Q: The target is an HMA domain-containing protein from Candidatus Lambdaproteobacteria: MKNATLKVEKMKCGGCTSKVEGIAKEFGLAEAKASFETGLLELGFEGDPDLNQLAQKITQAGYPAQLG

The starting nanobody, numbered sequentially, is: EVQLVESGGGLVQPGGSLRLSCTTSTSFSRIAIMGWYRQAPGKQRELVASITKMGYTRYADSMKGRFTISRDNARNTVFLEMNNLTTEDTAVYYCNAFVVVRPGRGEDYWGQGTQVTVSS

Computed backbone of the complex, before any changes:
């Protein structure tokens, strides 16, 4: 299991974290856990997913994201 | 390989309403995010509304309360209900789908656009 972390802004509540986690899971990652308290999205995956593309889609959903 | 066909654009008076439709050639099970974008002449393409596979929606601030995005999974169709239109809403509206082609990789597909003109 490989891991990575994104820094994600503007998450203010559990609804925001659910949206962000859902995008990551629909993108095909095995694990995604977001915290609005830390501003971090922790990811678990196999293979070599395009995390820059994921960050772009999370940003487009309203939550500026970057590889951290 | 994925085709998006928009319809429902046209000419409408200020205060009027339109419903845009976008039919996709692929099952919604492969689509992580669908959305509507618009581009007025001389301006950058901007998000209007999006909806995720799980049903989470987002609206640009200027469209809040006037526009509603929805989907009909049985017909592979996403809709944009536009109410209380103003001349500032005049633009070409594009349907977008972000399709996951394999785990960890997606592709954006765009329709050809449908013109919405708000004029008295």
């Amino acid at each position: 299991m490989k891991n990575a972390t994104l820094k994600v802004e503007k998450m203010k509540c559990g609804g925001c974290t659910s949206k962000v986690e859902g995008i990551a899971k629909e993108f095909g990652l095995a694990e995604a856990k977001a915290s609005f308290e830390t501003g971090l999205l922790e990811l678990g995956f196999e293979g070599d997913p395009d995390l820059n593309q994921l960050a772009q889609k999370i940003t487009q959903a309203g939550y500026p994201a970057q590889l951290g | 390989e994925v085709q998006l066909v928009e319809s429902g654009g046209g000419l409408v008076q200020p205060g009027g309403s339109l419903r845009l439709s976008c039919t996709t050639s692929t099952s919604f099970s492969r689509i992580a995010i669908m959305g509507w974008y618009r581009q007025a002449p001389g301006k950058q393409r901007e998000l209007v509304a999006s909806i995720t596979k799980m049903g989470y929606t987002r609206y640009a601030d200027s469209m809040k309360g006037r526009f509603t995005i929805s989907r009909d999974n049985a017909r592979n169709t996403v809709f944009l209900e536009m109410n209380n239109l103003t001349t500032e809403d005049t633009a070409v509206y594009y349907c977008n789908a972000f399709v996951v082609v394999r785990p960890g990789r997606g592709e954006d597909y765009w329709g050809q656009g449908t013109q919405v003109t708000v004029s008295s």

A: The structures and binding effects here are plausible, but all are computed, not measured.

Q: What does the binder's CDR3 mutation E107L do?

A: E107 only grazes the target's Q53, and predicted binding is essentially unchanged. Leucine makes no lasting contact, so this position seems to contribute little. The starting sequence remains the working design.

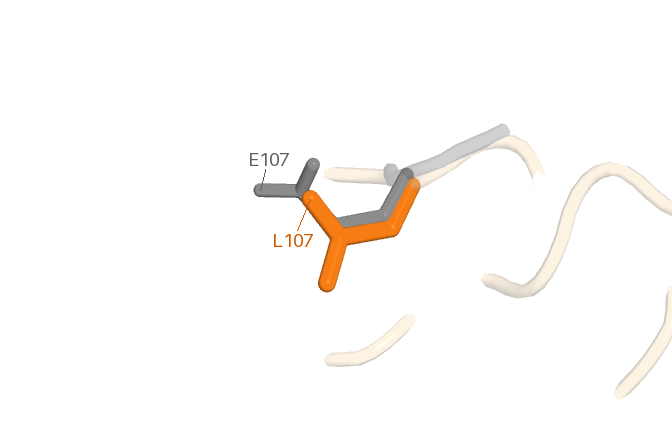
E107L, with no target residue close enough to draw; close-ups show old side chains in gray, new ones in orange and target residues in blue. Here and below, any dashes link polar atoms that lie close in one sampled model; only those that persist from model to model count as bonds in the text.

Q: And G106D, next door?

A: G106 hydrogen-bonds through its backbone to the target's Q53. The mutation brings a large predicted loss, with no reliable placement of the binder. The loop may need glycine's small size or flexibility.

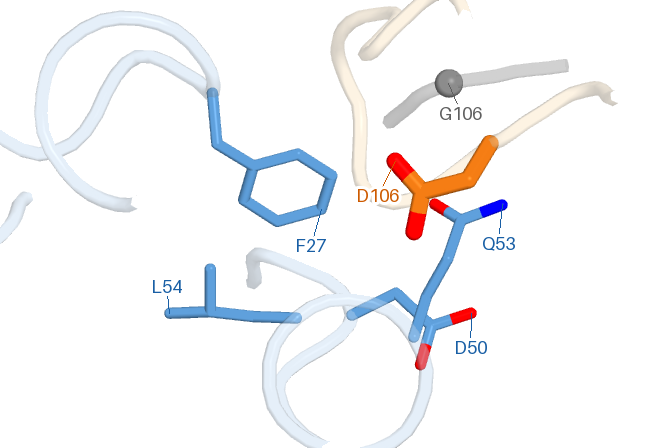
G106D overlaid on the earlier pose, with target F27, D50, Q53 and L54.

Q: What about G104F, also in CDR3?

A: G104 makes backbone-to-backbone hydrogen bonds with the target's F27 and D50. Phenylalanine is strongly disfavored by the calculation, and the binding pose becomes uncertain. Such a close backbone approach probably leaves little room for a side chain.

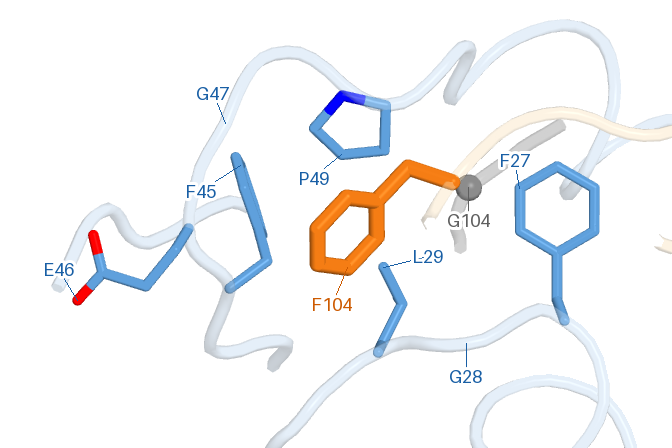
G104F near target F27, G28 and L29.

Q: How does D108Y fare?

A: D108, in CDR3, forms a salt bridge with the target's K57. Predicted binding is much weaker, and no dependable pose emerges. Tyrosine removes the negative charge that complements the lysine, a likely cause.

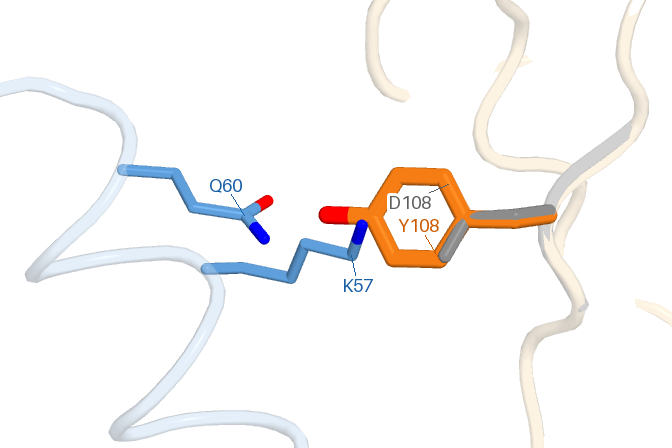
D108Y overlaid on the earlier pose, with target K57 and Q60.

Q: What happens with R105S?

A: This CDR3 arginine only brushes the target's F27 and Q53. The result is a predicted loss, with the binder's placement left in doubt. Those faint contacts don't explain it.

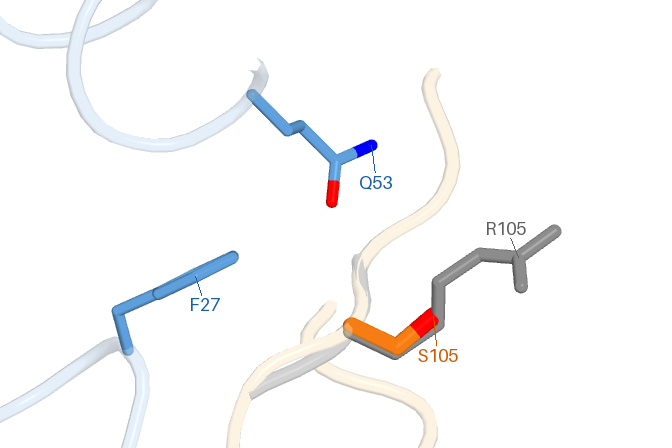
R105S beside target F27 and Q53.

Q: And G104N?

A: This again replaces the glycine whose backbone bonds to the target's F27 and D50. A large predicted loss follows, without a trustworthy pose. A smaller, polar side chain does no better than phenylalanine, suggesting the problem is losing glycine itself.

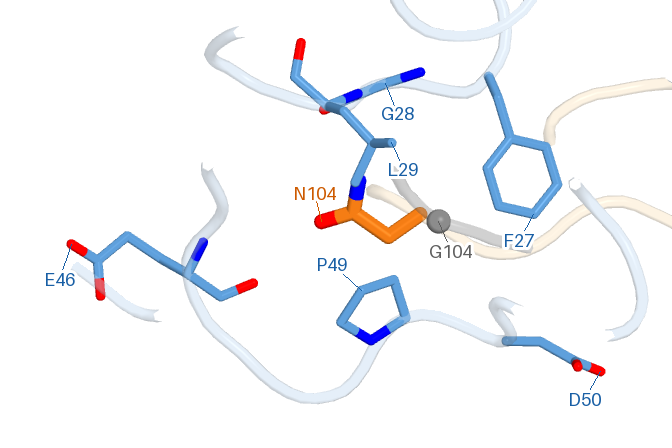
G104N near target F27, G28 and D50.

Q: What does R58Y do in CDR2?

A: R58 hydrogen-bonds to the backbone of the target's Q60 and rests against A61 and G62. Tyrosine gives a predicted gain and joins the working design. It keeps the A61 and G62 contacts without the hydrogen bond. These small residues probably offer a surface that a flat ring covers well.

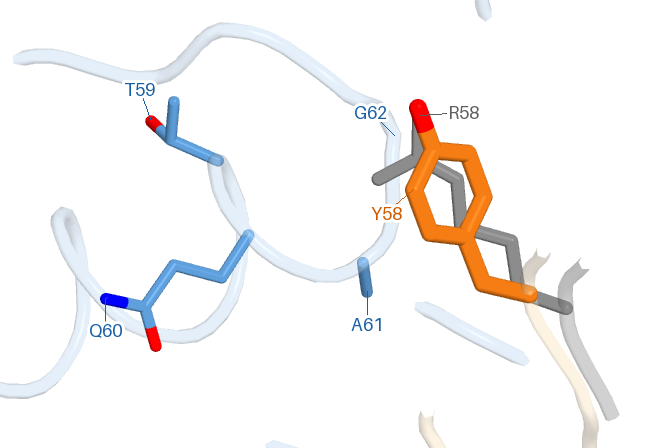
R58Y with target T59, Q60, A61 and G62.

Q: On that background, what about G104R?

A: G104 still supplies the backbone bonds to the target's F27 and D50. The calculation strongly disfavors arginine and cannot place the binder with confidence. Aromatic, polar and charged replacements all fare badly, consistent with a tight spot or a turn requiring glycine.

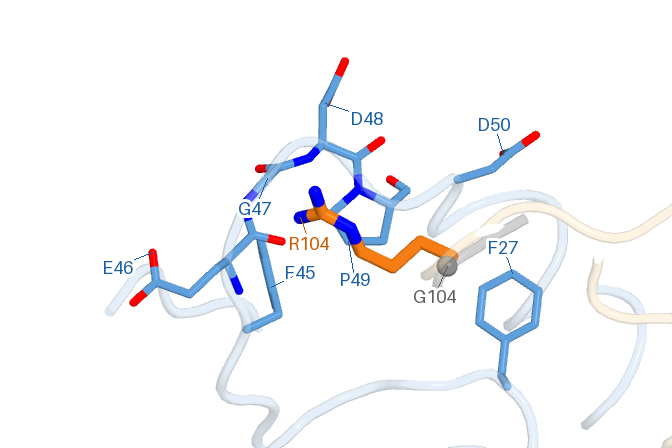
G104R overlaid on the earlier pose, near target F27, D48 and D50.

Q: What is the effect of Y56F?

A: Y56, in CDR2, lies against the target's K19. Predicted binding stays about level, so the working design keeps tyrosine. Phenylalanine contacts K19 and also S18, and the hydroxyl appears dispensable.

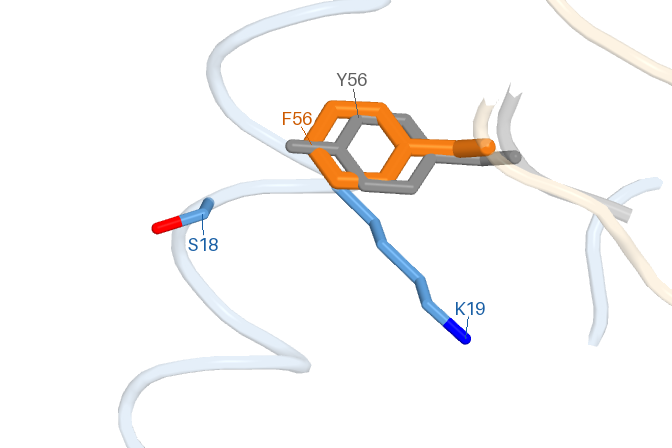
Y56F with target S18 and K19.

Q: And F98L in CDR3?

A: F98 nestles against the target's F27, Q53 and K57. With leucine, predicted binding is weaker. It reaches the same residues, and contacts appear elsewhere: binder I33 with target A61, binder T52 with target I23, and a hydrogen bond from binder R105 to the target's D48 backbone. These apparently cannot replace the broad ring, which may fill the site better.

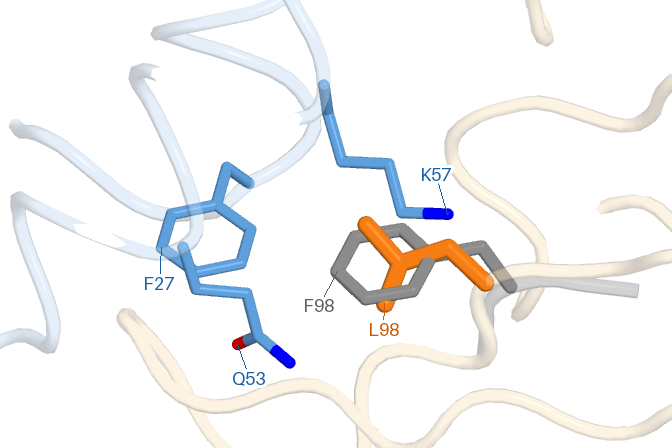
F98L among target F27, Q53 and K57.

Q: What comes of I33L, in CDR1?

A: I33 touches the target's K57. Leucine is favored by the calculation and is carried forward alongside Y58. It contacts both K57 and Q60, while binder S50 gains a hydrogen bond to the Q60 backbone and binder T52 meets the target's I23. Moving the side chain's branch outward may let the surfaces settle closer.

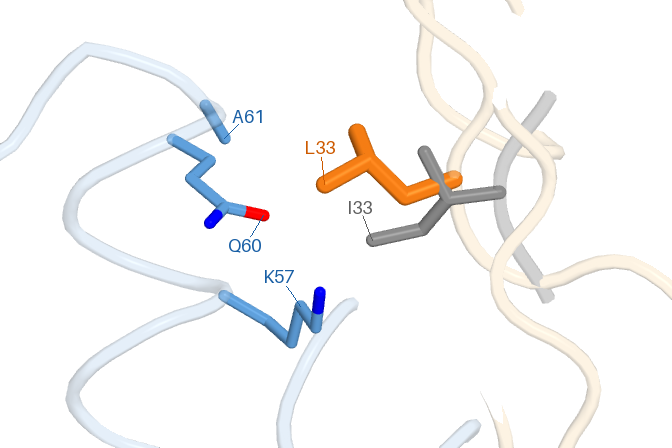
I33L with target K57, Q60 and A61.

Q: How does G106A compare with that working design?

A: It replaces the glycine whose backbone bonds to the target's Q53. The predicted loss is large, and no convincing pose is found. Even a methyl group is poorly tolerated, so aspartate's earlier result probably reflects crowding or backbone geometry more than charge.

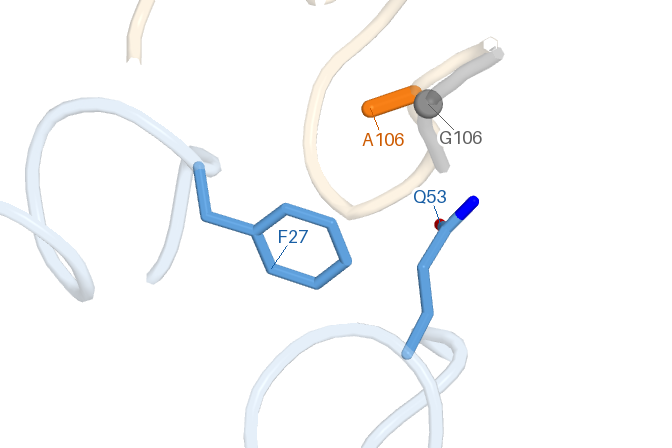
G106A beside target F27 and Q53.

Q: What about Y58L?

A: Y58 covers the target's A61 and G62. Predicted binding becomes far weaker. Leucine still touches both, but binder L47 loses the target's Q60 and binder T52 loses I23. Hydrophobicity alone seems insufficient, and the shorter side chain may seat the binder differently.

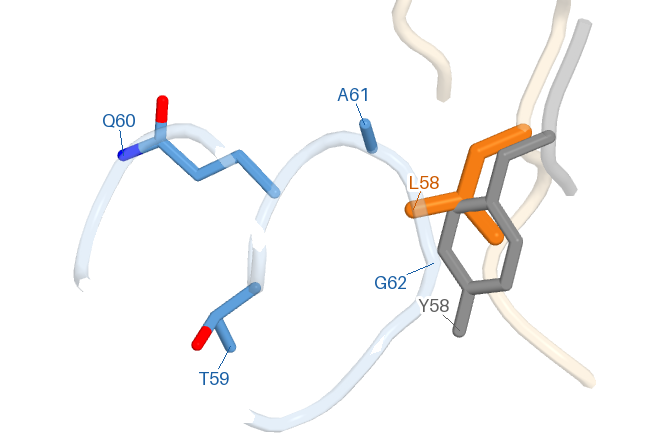
Y58L with target T59, Q60, A61 and G62.

Q: And Y58W?

A: Starting from the same tyrosine against the target's A61 and G62, this gives a predicted loss, though a smaller one than leucine. Tryptophan retains both contacts, so they don't reveal why. Tyrosine's size and shape, or its hydroxyl, may suit the site best.

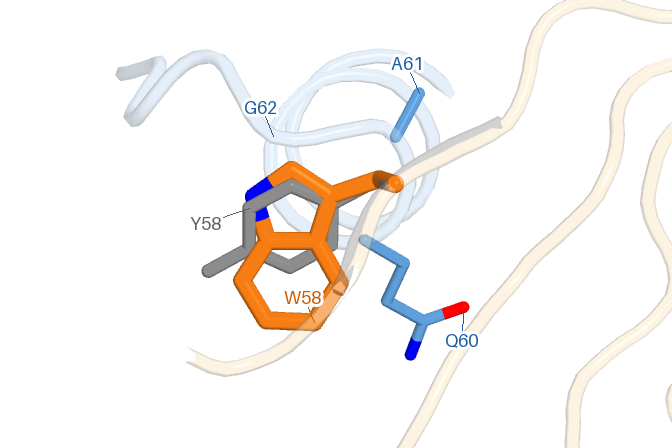
Y58W with target Q60, A61 and G62.

Q: What does S50Q do in the binder's CDR2?

A: S50 hydrogen-bonds to the target's Q60 backbone. Glutamine is heavily disfavored by the calculation. It loses that bond and only skims Q60 and A61. Binder L33 and L47 also lose Q60, although L33 picks up the target's I23 and binder Y56 reaches S18. The longer side chain probably pushes the surfaces out of alignment.

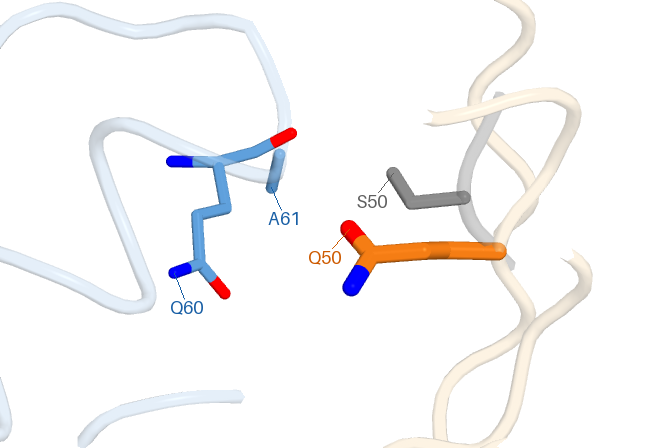
S50Q beside target Q60 and A61.

Q: And Y56L?

A: Y56 leans on the target's K19, and replacing it produces a large predicted loss. Leucine still touches K19, and binder T57 adds a backbone hydrogen bond to it, but binder L33 loses the target's Q60. Since phenylalanine is tolerated, an aromatic face against the lysine is likely what matters.

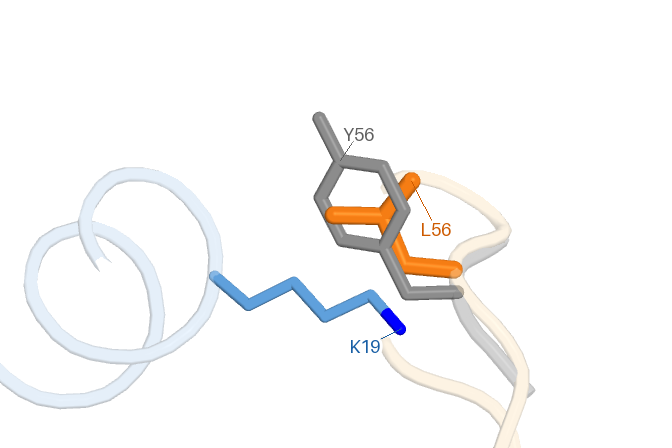
Y56L beside target K19.

Q: Which design is best overall?

A: I33L/R58Y, whose predicted binding is much stronger than the starting nanobody's, with moderate confidence in the modelled interface: EVQLVESGGGLVQPGGSLRLSCTTSTSFSRIALMGWYRQAPGKQRELVASITKMGYTYYADSMKGRFTISRDNARNTVFLEMNNLTTEDTAVYYCNAFVVVRPGRGEDYWGQGTQVTVSS

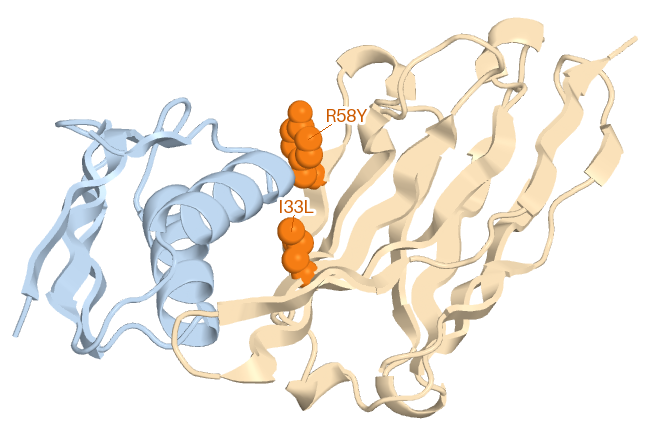
The final complex, with the target in pale blue, the binder in pale orange and side chains differing from the start as orange spheres.

Q: What does this target want from a binder?

A: In CDR3, the predictions favor glycines at 104 and 106, whose backbones bond to the target's F27, D50 and Q53. They favor acidic D108 opposite the target's K57, and aromatic F98 against F27, Q53 and K57. R105 is preferred over serine and, in the final model, forms a salt bridge with the target's D50.

Elsewhere in the binder, they favor leucine at 33 against the target's K57 and Q60, small polar S50 at the Q60 backbone, tyrosine or phenylalanine at 56 against K19, and tyrosine at 58 over A61 and G62. Other modelled contacts go untested by mutation: binder Y37 and L47 with target Q60, T52 with target I23, K53 with target E26, and V100 with target F27.

The calculations argue against adding side chains at binder positions 104 and 106, removing the charge at 108, lengthening 50, enlarging 58 to tryptophan, or trading the rings at 56, 58 and 98 for leucine.